User: What surface does this 70-residue minibinder cover on its target, a hemerythrin-like domain-containing protein from Sulfolobaceae?

Target: MNTVVQRLVNDHVEEDRLLDEIRELSNDNEKKEKFQVFSRNLKYHIFLEEEILFPKLDITDPIIIELMSQHAAMWNLMALIEESYDINLLNTLSSLLKVHNAIEEANVYPRLDELELKEINEEIPEGWVPKFMEKP

Starting binder: MSKPEELKKKLEELAKNNEPTSENVAERQLLLLEVFKEALKSNGKEYEEYQELFFEVKEEMHKVMRKYLQ

Here is the predicted structure of the unmutated complex.
């Protein structure tokens, strides 16, 4: 597995671990602190996929299109969770993320692993959002 | 009744209540996830039906989320 794909898989492990910890916390300040770490990591992961990695594949592939639609749903869920840390929303994000990550690892990441990919150090631009974010 | 028809019926029932609650957001997002999982197991015409349904569920979910964020 190339180092870029290994990073993506490691991101998934860390995402699931952090979100499980957040779901077990009872203190809102502790939830906020850990959720800020989680959301920063997930937002950067989504940015790498949508701006750098998925464009190297066939972006008309329905599976990739649906995964990008799920990125927008995650982005919206993260914004809602920052308002209240509602357990129903946290559980929903956890369920979405687990299925999303499993599909990426089974269906998309093997295709990325066939590519010669260089280490990525790009910073997320200020104000960047996923491709399928709905505009008002 | 086929699986796509069954899931469409679930959407129609959910759409009767568009209040911006966490439960309504969760129900729609989980239905969207179920449609995605079924689409991956399908092919041909059934896959096309799931793609259309996925779009319909996504639009309904976004309506509730927009109200929630206001």
């Amino acid at each position: 597995m190339n180092t870029v794909v290994q990073r993506l898989v490691n991101d998934h492990v860390e995402e699931d671990r952090l979100l499980d910890e957040i779901r077990e916390l009872s203190n809102d300040n502790e939830k906020k602190e850990k959720f800020q770490v989680f959301s920063r990591n997930l937002k950067y992961h989504i940015f790498l996929e949508e701006e750098i990695l998925f464009p190297k594949l066939d972006i008309t592939d329905p599976i990739i299109i649906e995964l990008m639609s799920q990125h927008a749903a995650m982005w919206n869920l993260m914004a809602l969770i920052e308002e209240s840390y509602d357990i129903n929303l946290l559980n929903t994000l956890s369920s979405l993320l687990k299925v999303h990550n499993a599909i990426e690892e089974a269906n998309v990441y093997p295709r990325l692993d066939e590519l010669e990919l260089k280490e990525i150090n790009e910073e997320i631009p200020e104000g960047w959002v996923p491709k399928f974010m709905e505009k008002p | 009744m086929s699986k796509p028809e069954e899931l469409k019926k679930k959407l129609e029932e959910l759409a009767k209540n568009n209040e911006p609650t966490s439960e309504n957001v969760a129900e729609r997002q989980l239905l969207l996830l179920e449609v995605f999982k079924e689409a991956l197991k399908s092919n041909g015409k059934e896959y096309e039906e799931y793609q259309e349904l996925f779009f319909e569920v996504k639009e309904e979910m976004h309506k509730v989320m927009r109200k929630y964020l206001q």

Model: The site is mostly helical, spanning the target's Ile63 to Leu80 and Asn88 to Ile103, with Asp86 and Glu134 in loops. It mixes hydrophobic, polar and acidic side chains. The starting binder has no reliable pose on it. All structures and outcomes here are computed predictions, with no binding measured.

User: What do p.Glu23Leu and p.Leu30Lys do in the binder's second helix?

Model: The mutant scores below the start. One replacement removes a charge and the other adds one, but neither design docks convincingly, so contacts cannot explain the difference.

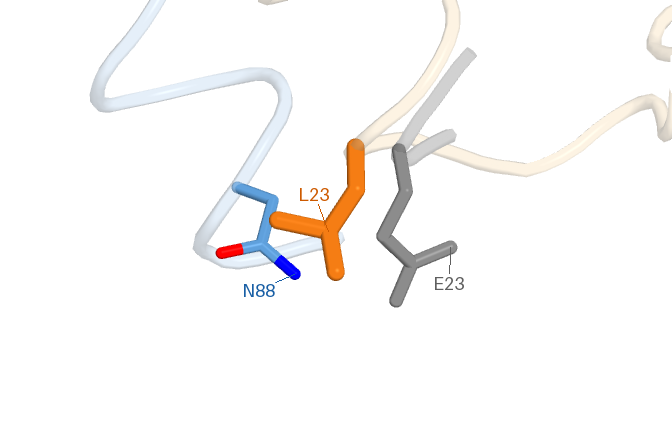
The p.Glu23Leu site beside the target's Asn88, with the old side chain gray, the new one orange and target residues blue. Each close-up shows one of several predicted models, with close polar atoms joined by dashes; the text goes by what most predictions agree on, which may be fewer bonds.

User: And p.Ala26Gln with p.Leu33Tyr?

Model: This pair ranks worse than the start. Both put larger, more polar side chains on helix 2, and the placement remains too uncertain to say why that hurts.

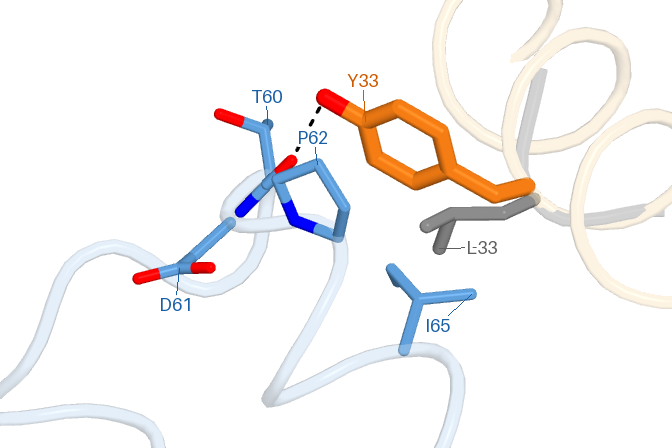
A superposed view of p.Leu33Tyr with the target's Thr60, Asp61, Pro62 and Ile65.

User: How about p.Leu32Tyr with p.Tyr68Leu?

Model: That gives a large predicted gain, and both are kept in the best design so far. A credible pose appears. On helix 2, Tyr32 hydrogen-bonds to the target's Glu66 and Gln70 and rests against Gln70. On helix 3, Leu68 meets the target's Leu80. A hydroxyl plausibly suits the polar patch and a leucine the hydrophobic one, though their shares of the gain cannot be separated.

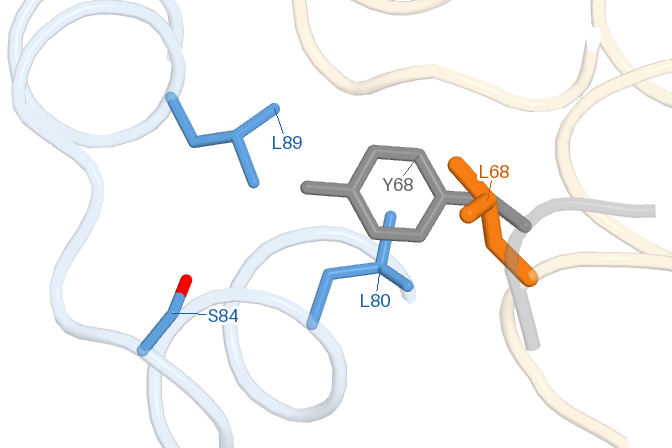
The p.Tyr68Leu site with the target's Leu80, Ser84 and Leu89.

User: Building on that, what about p.Ser22Tyr and p.Phe54His?

Model: Computed binding goes down sharply, and the pose becomes unreliable. Ser22 normally hydrogen-bonds to the target's Asp86 and touches Leu89, while Phe54 lies against the target's Glu66. Tyrosine may be too large for the serine's place, or histidine too polar to substitute for phenylalanine.

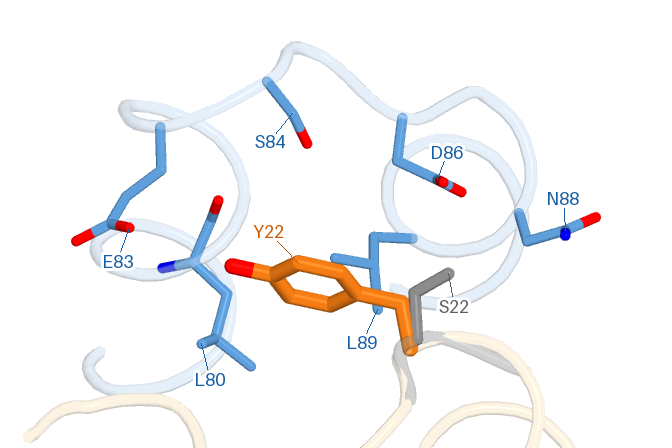
An overlay of p.Ser22Tyr near the target's Asp86, Asn88 and Leu89.

User: What if p.Ser22Arg comes with p.Met65Leu?

Model: It ranks far worse than the best design so far. No dependable pose remains. Arginine could in principle pair with the target's Asp86, but is much longer than serine. Branched leucine may fit the target's Asn76 and Leu80 less well than flexible Met65 does.

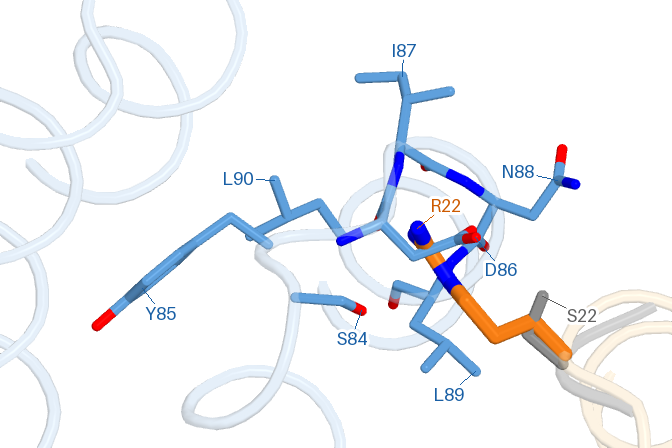
An overlay of p.Ser22Arg beside the target's Ser84 to Leu90.

User: How do p.Tyr32Gln and p.Met65His fare?

Model: They bring a large predicted loss. The docking turns uncertain. Glutamine can hydrogen-bond but may lack Tyr32's reach toward the target's Glu66 and Gln70, and histidine offers the target's Leu80 a more polar partner than methionine.

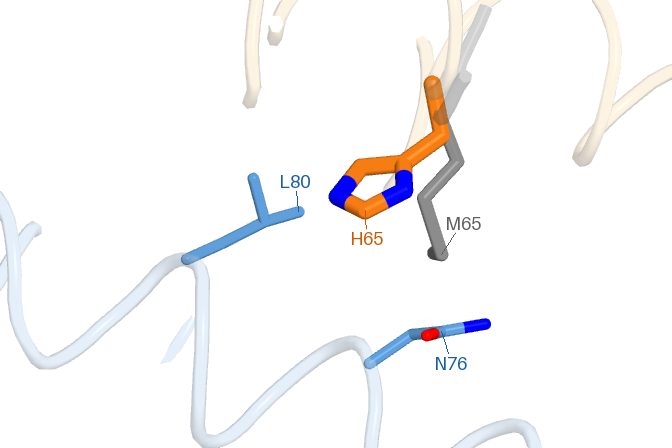
An overlay of p.Met65His with the target's Asn76 and Leu80.

User: What does p.Leu30Ile do alone?

Model: The mutant scores far below the best design so far. Leu30 only grazes the target's Ser95, so contacts do not explain why the pose dissolves. Isoleucine branches nearer the backbone and might disturb the binder's own helix packing.

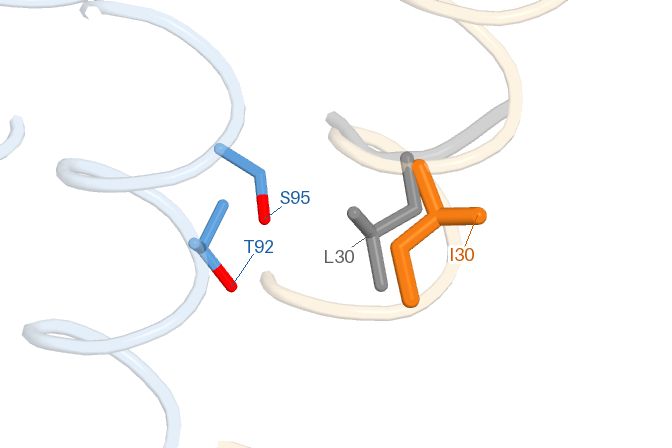
An overlay of p.Leu30Ile near the target's Thr92 and Ser95.

User: And p.Lys58Val together with p.Met65Gln?

Model: Computed binding falls steeply, leaving no trustworthy pose. Lys58, on helix 3, forms a salt bridge with the target's Glu66 and a hydrogen bond with Ser69, and valine's side chain can make neither. Glutamine also loses Met65's hydrophobic character beside the target's Leu80. Either could be responsible.

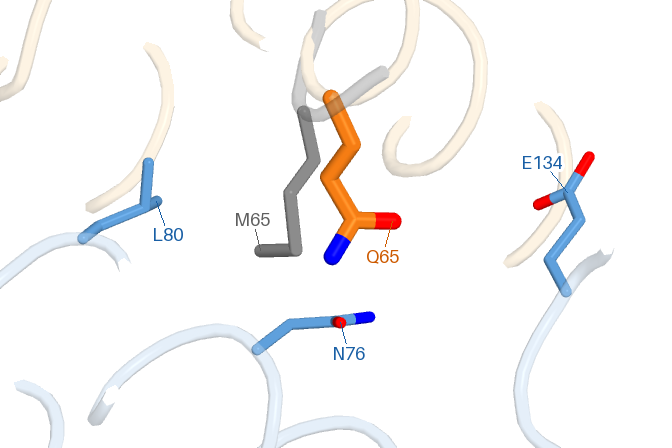
An overlay of p.Met65Gln with the target's Asn76, Leu80 and Glu134.

User: What happens with p.Tyr32Trp and p.Arg66Glu?

Model: The predicted loss is large. The binder no longer settles into a clear position. Tryptophan lacks the hydroxyl that Tyr32 offers the target's Glu66 and Gln70. The binder's Arg66 forms a salt bridge with the target's Glu134, so reversing its charge probably turns attraction into repulsion.

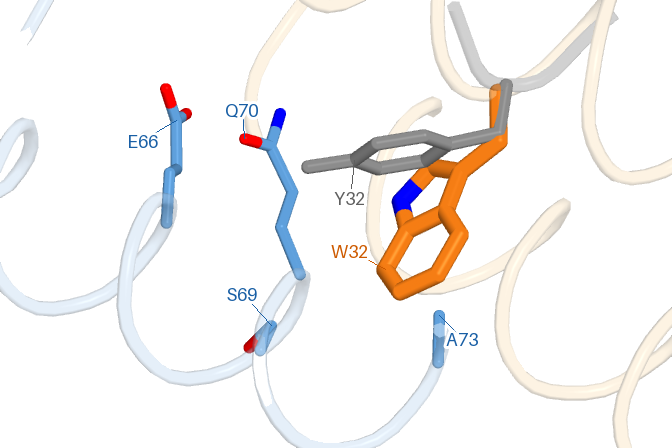
The p.Tyr32Trp site with the target's Glu66, Ser69, Gln70 and Ala73.

User: What about p.Leu69Tyr, near the end of helix 3?

Model: It ranks much worse. The binder's Leu69 nestles against the target's Asn76 and Leu80, whereas tyrosine keeps only Leu80. Neighbouring Leu68 loses its own contact with Leu80, although Ser22 gains a hydrogen bond to the target's Asn88. The ring seems too bulky for this cluster.

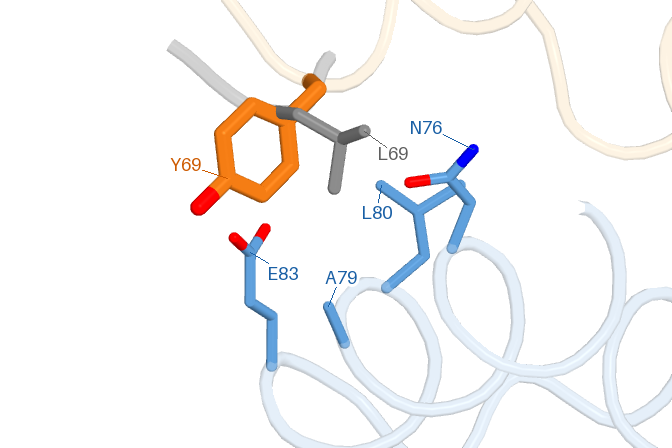
The p.Leu69Tyr site with the target's Asn76, Ala79, Leu80 and Glu83.

User: How does p.Tyr47Arg with p.Phe54Gly compare?

Model: This mutant scores well below the best design so far. Tyr47 just brushes the target's Pro62 and Phe54 leans on the target's Glu66, while neither replacement holds a lasting contact. Glycine removes the ring's packing surface and may also loosen helix 3.

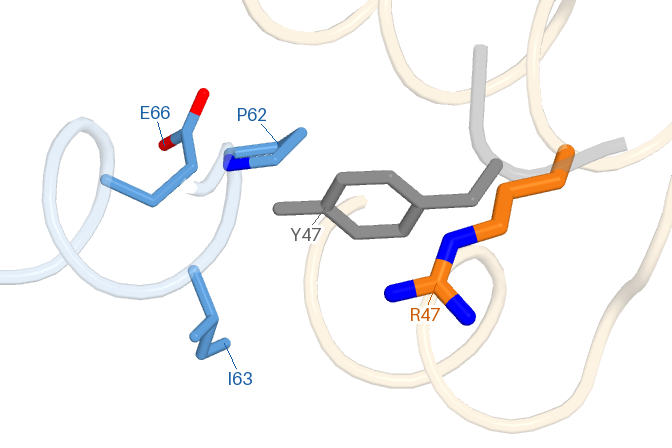
The p.Tyr47Arg site with the target's Pro62, Ile63 and Glu66.

User: And p.Leu33Asn with p.His62Phe?

Model: Computed binding goes down. Leu33 packs against the target's Ser95, Leu96 and Val99, whereas asparagine only hydrogen-bonds to Ser95. His62 hardly reaches the target's Glu134, while phenylalanine contacts Ala72, Ala73, Asn76 and Pro136. The binder's Ser22, Gln29 and Leu69 also gain contacts, with the target's Asn88, Leu96 and Ala79 respectively. Losing Leu33's hydrophobic fit may outweigh all this, but the replacements are not tested separately.

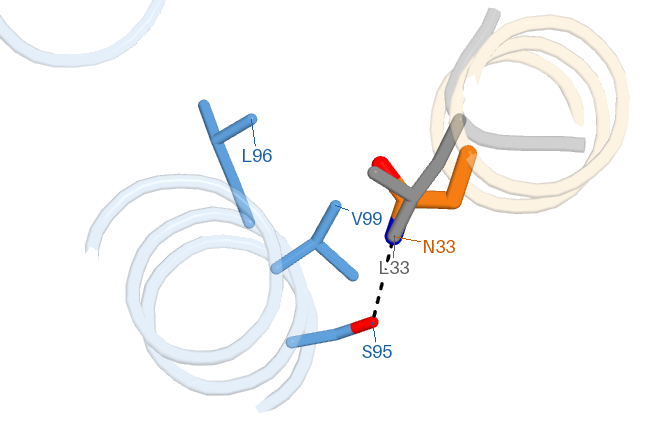
The p.Leu33Asn site with the target's Ser95, Leu96 and Val99.

User: What do p.Val25Trp and p.Lys37Val do?

Model: Together they rank far worse, with no convincing pose. On helix 2, Val25 touches the target's Leu89 and Lys37 lies against the target's Val99. Tryptophan may crowd the first spot, and valine may be too short for the second.

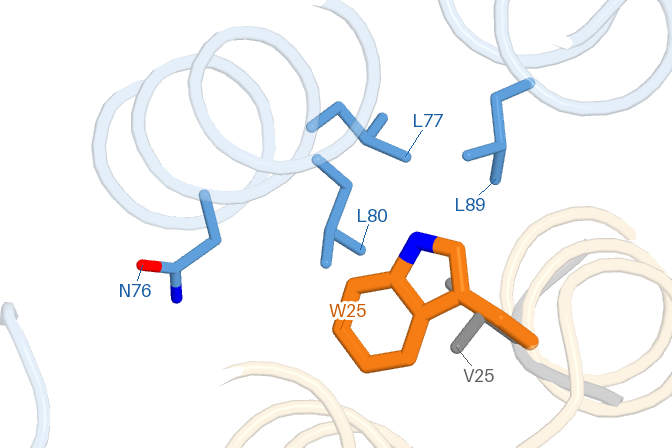
An overlay of p.Val25Trp with the target's Asn76, Leu77, Leu80 and Leu89.

User: What about p.Glu23Asp with p.Leu40Pro?

Model: The result is a heavy predicted loss. The binder adopts a different pose, with Pro40 against the target's Leu89, whereas Leu40 sits on Ile103. Glu23's faint touch on the target's Asn88 disappears with aspartate. Proline lacks a backbone hydrogen-bond donor and may distort helix 2.

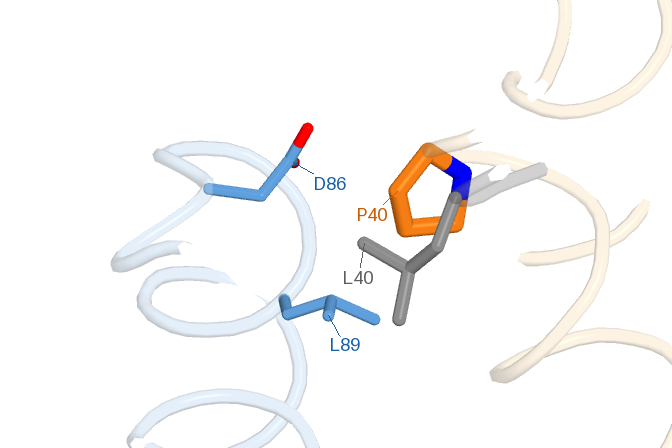
A superposed view of p.Leu40Pro with the target's Asp86 and Leu89.

User: And p.Val25Phe with p.Phe36Val?

Model: The mutant scores far below the best design so far. Its placement is uncertain. Phe36 spans the target's Glu66, Gln70, Val99 and Ile103, a stretch valine probably cannot cover. A ring replacing Val25 might again crowd the target's Leu89.

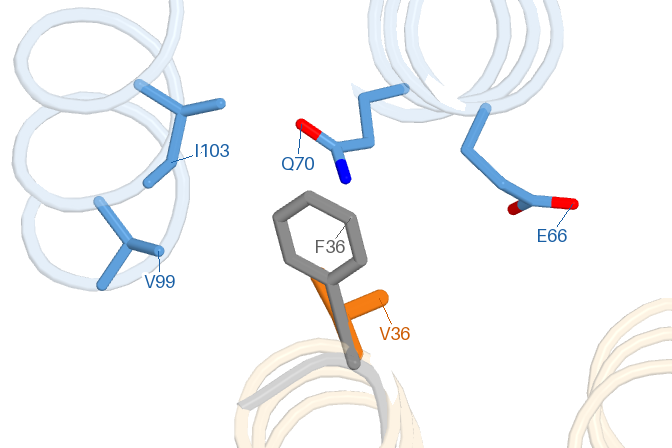
An overlay of p.Phe36Val with the target's Glu66, Gln70, Val99 and Ile103.

User: How do p.Gln51Trp and p.Phe55Tyr fare?

Model: Computed binding goes up, and both join the best design so far. Neither helix 3 position touches the target consistently, before or after, so direct contacts do not explain it. Elsewhere, Ser22 gains a hydrogen bond to the target's Asn88, and Gln29 gains one to the target's Thr92 backbone, plus packing on Leu96. Val25 loses the target's Leu89, and Phe36 loses Gln70 and Val99. The helices may be settling differently.

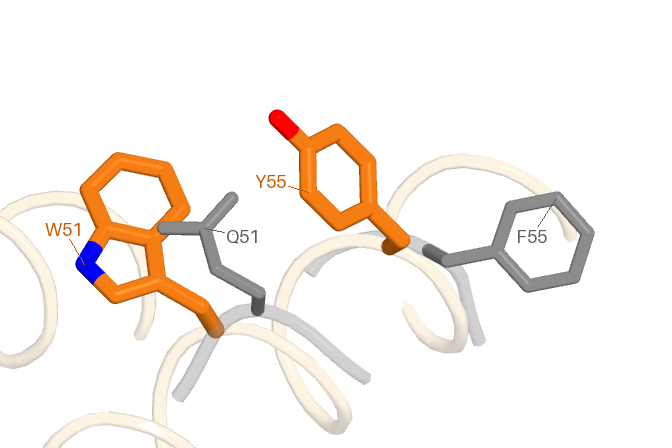
A superposed view of p.Gln51Trp and p.Phe55Tyr, with no target residue near enough to draw.

User: What does p.Gln29Tyr do on that background?

Model: It ranks better and is carried forward. Gln29, on helix 2, hydrogen-bonds to the target's Thr92 backbone and touches Thr92 and Leu96. Tyrosine gives up that bond and Leu96, keeps Thr92, and reaches the target's Ala73 and Leu77. The binder's Met65 also picks up packing against Leu80 in this comparison. The ring seems to suit this largely hydrophobic spot better than an amide.

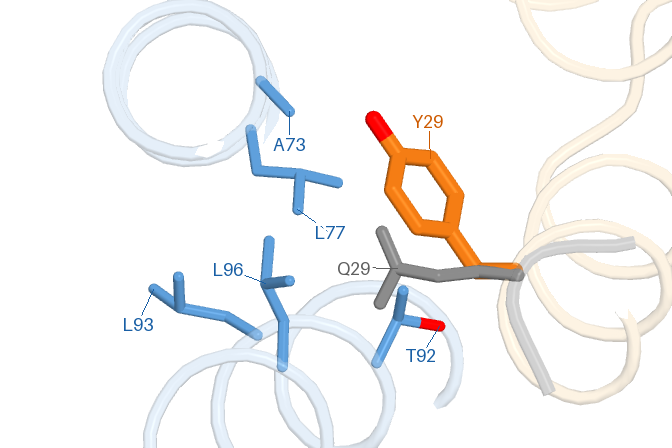
The p.Gln29Tyr site with the target's Ala73, Leu77, Thr92, Leu93 and Leu96.

User: Which design is best overall?

Model: The one carrying p.Gln29Tyr, p.Leu32Tyr, p.Gln51Trp, p.Phe55Tyr and p.Tyr68Leu. It scores far above the start, and its interface is predicted with confidence.

Final binder: MSKPEELKKKLEELAKNNEPTSENVAERYLLYLEVFKEALKSNGKEYEEYWELFYEVKEEMHKVMRKLLQ

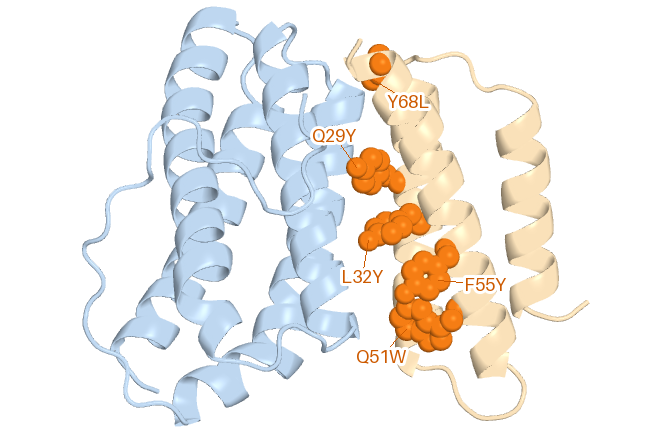
The final complex, with the target pale blue, the binder pale orange and side chains that differ from the start as orange spheres.

User: So what does this target want from a binder?

Model: The predictions favor two helices that match its hydrophobic patches and polar groups. On binder helix 2, they favor an aromatic Tyr29 against the target's Ala73, Leu77 and Thr92. Leu33, Phe36, Leu40 and the long Lys37 side chain cover the target's Leu96, Val99 and Ile103. On helix 3, non-aromatic, hydrophobic Met65, Leu68 and Leu69 surround the target's Leu80.

The target's Glu66 takes a hydrogen bond from the binder's Tyr32, a salt bridge from Lys58, and packing from Phe36 and Phe54. A small, polar Ser22 suits the target's Asp86 and Asn88, and a positive Arg66 suits its Glu134. Trp51 and Tyr55 are favored as a pair, without steady target contact.

The predictions most directly disfavor isoleucine at binder position 30 and tyrosine at 69. Paired replacements suggest, less certainly, avoiding bulk at 22 and 25, polar or smaller side chains at 33 and 36, replacing Tyr32, Lys58 or Met65, an acid at 66, and proline or glycine within these helices.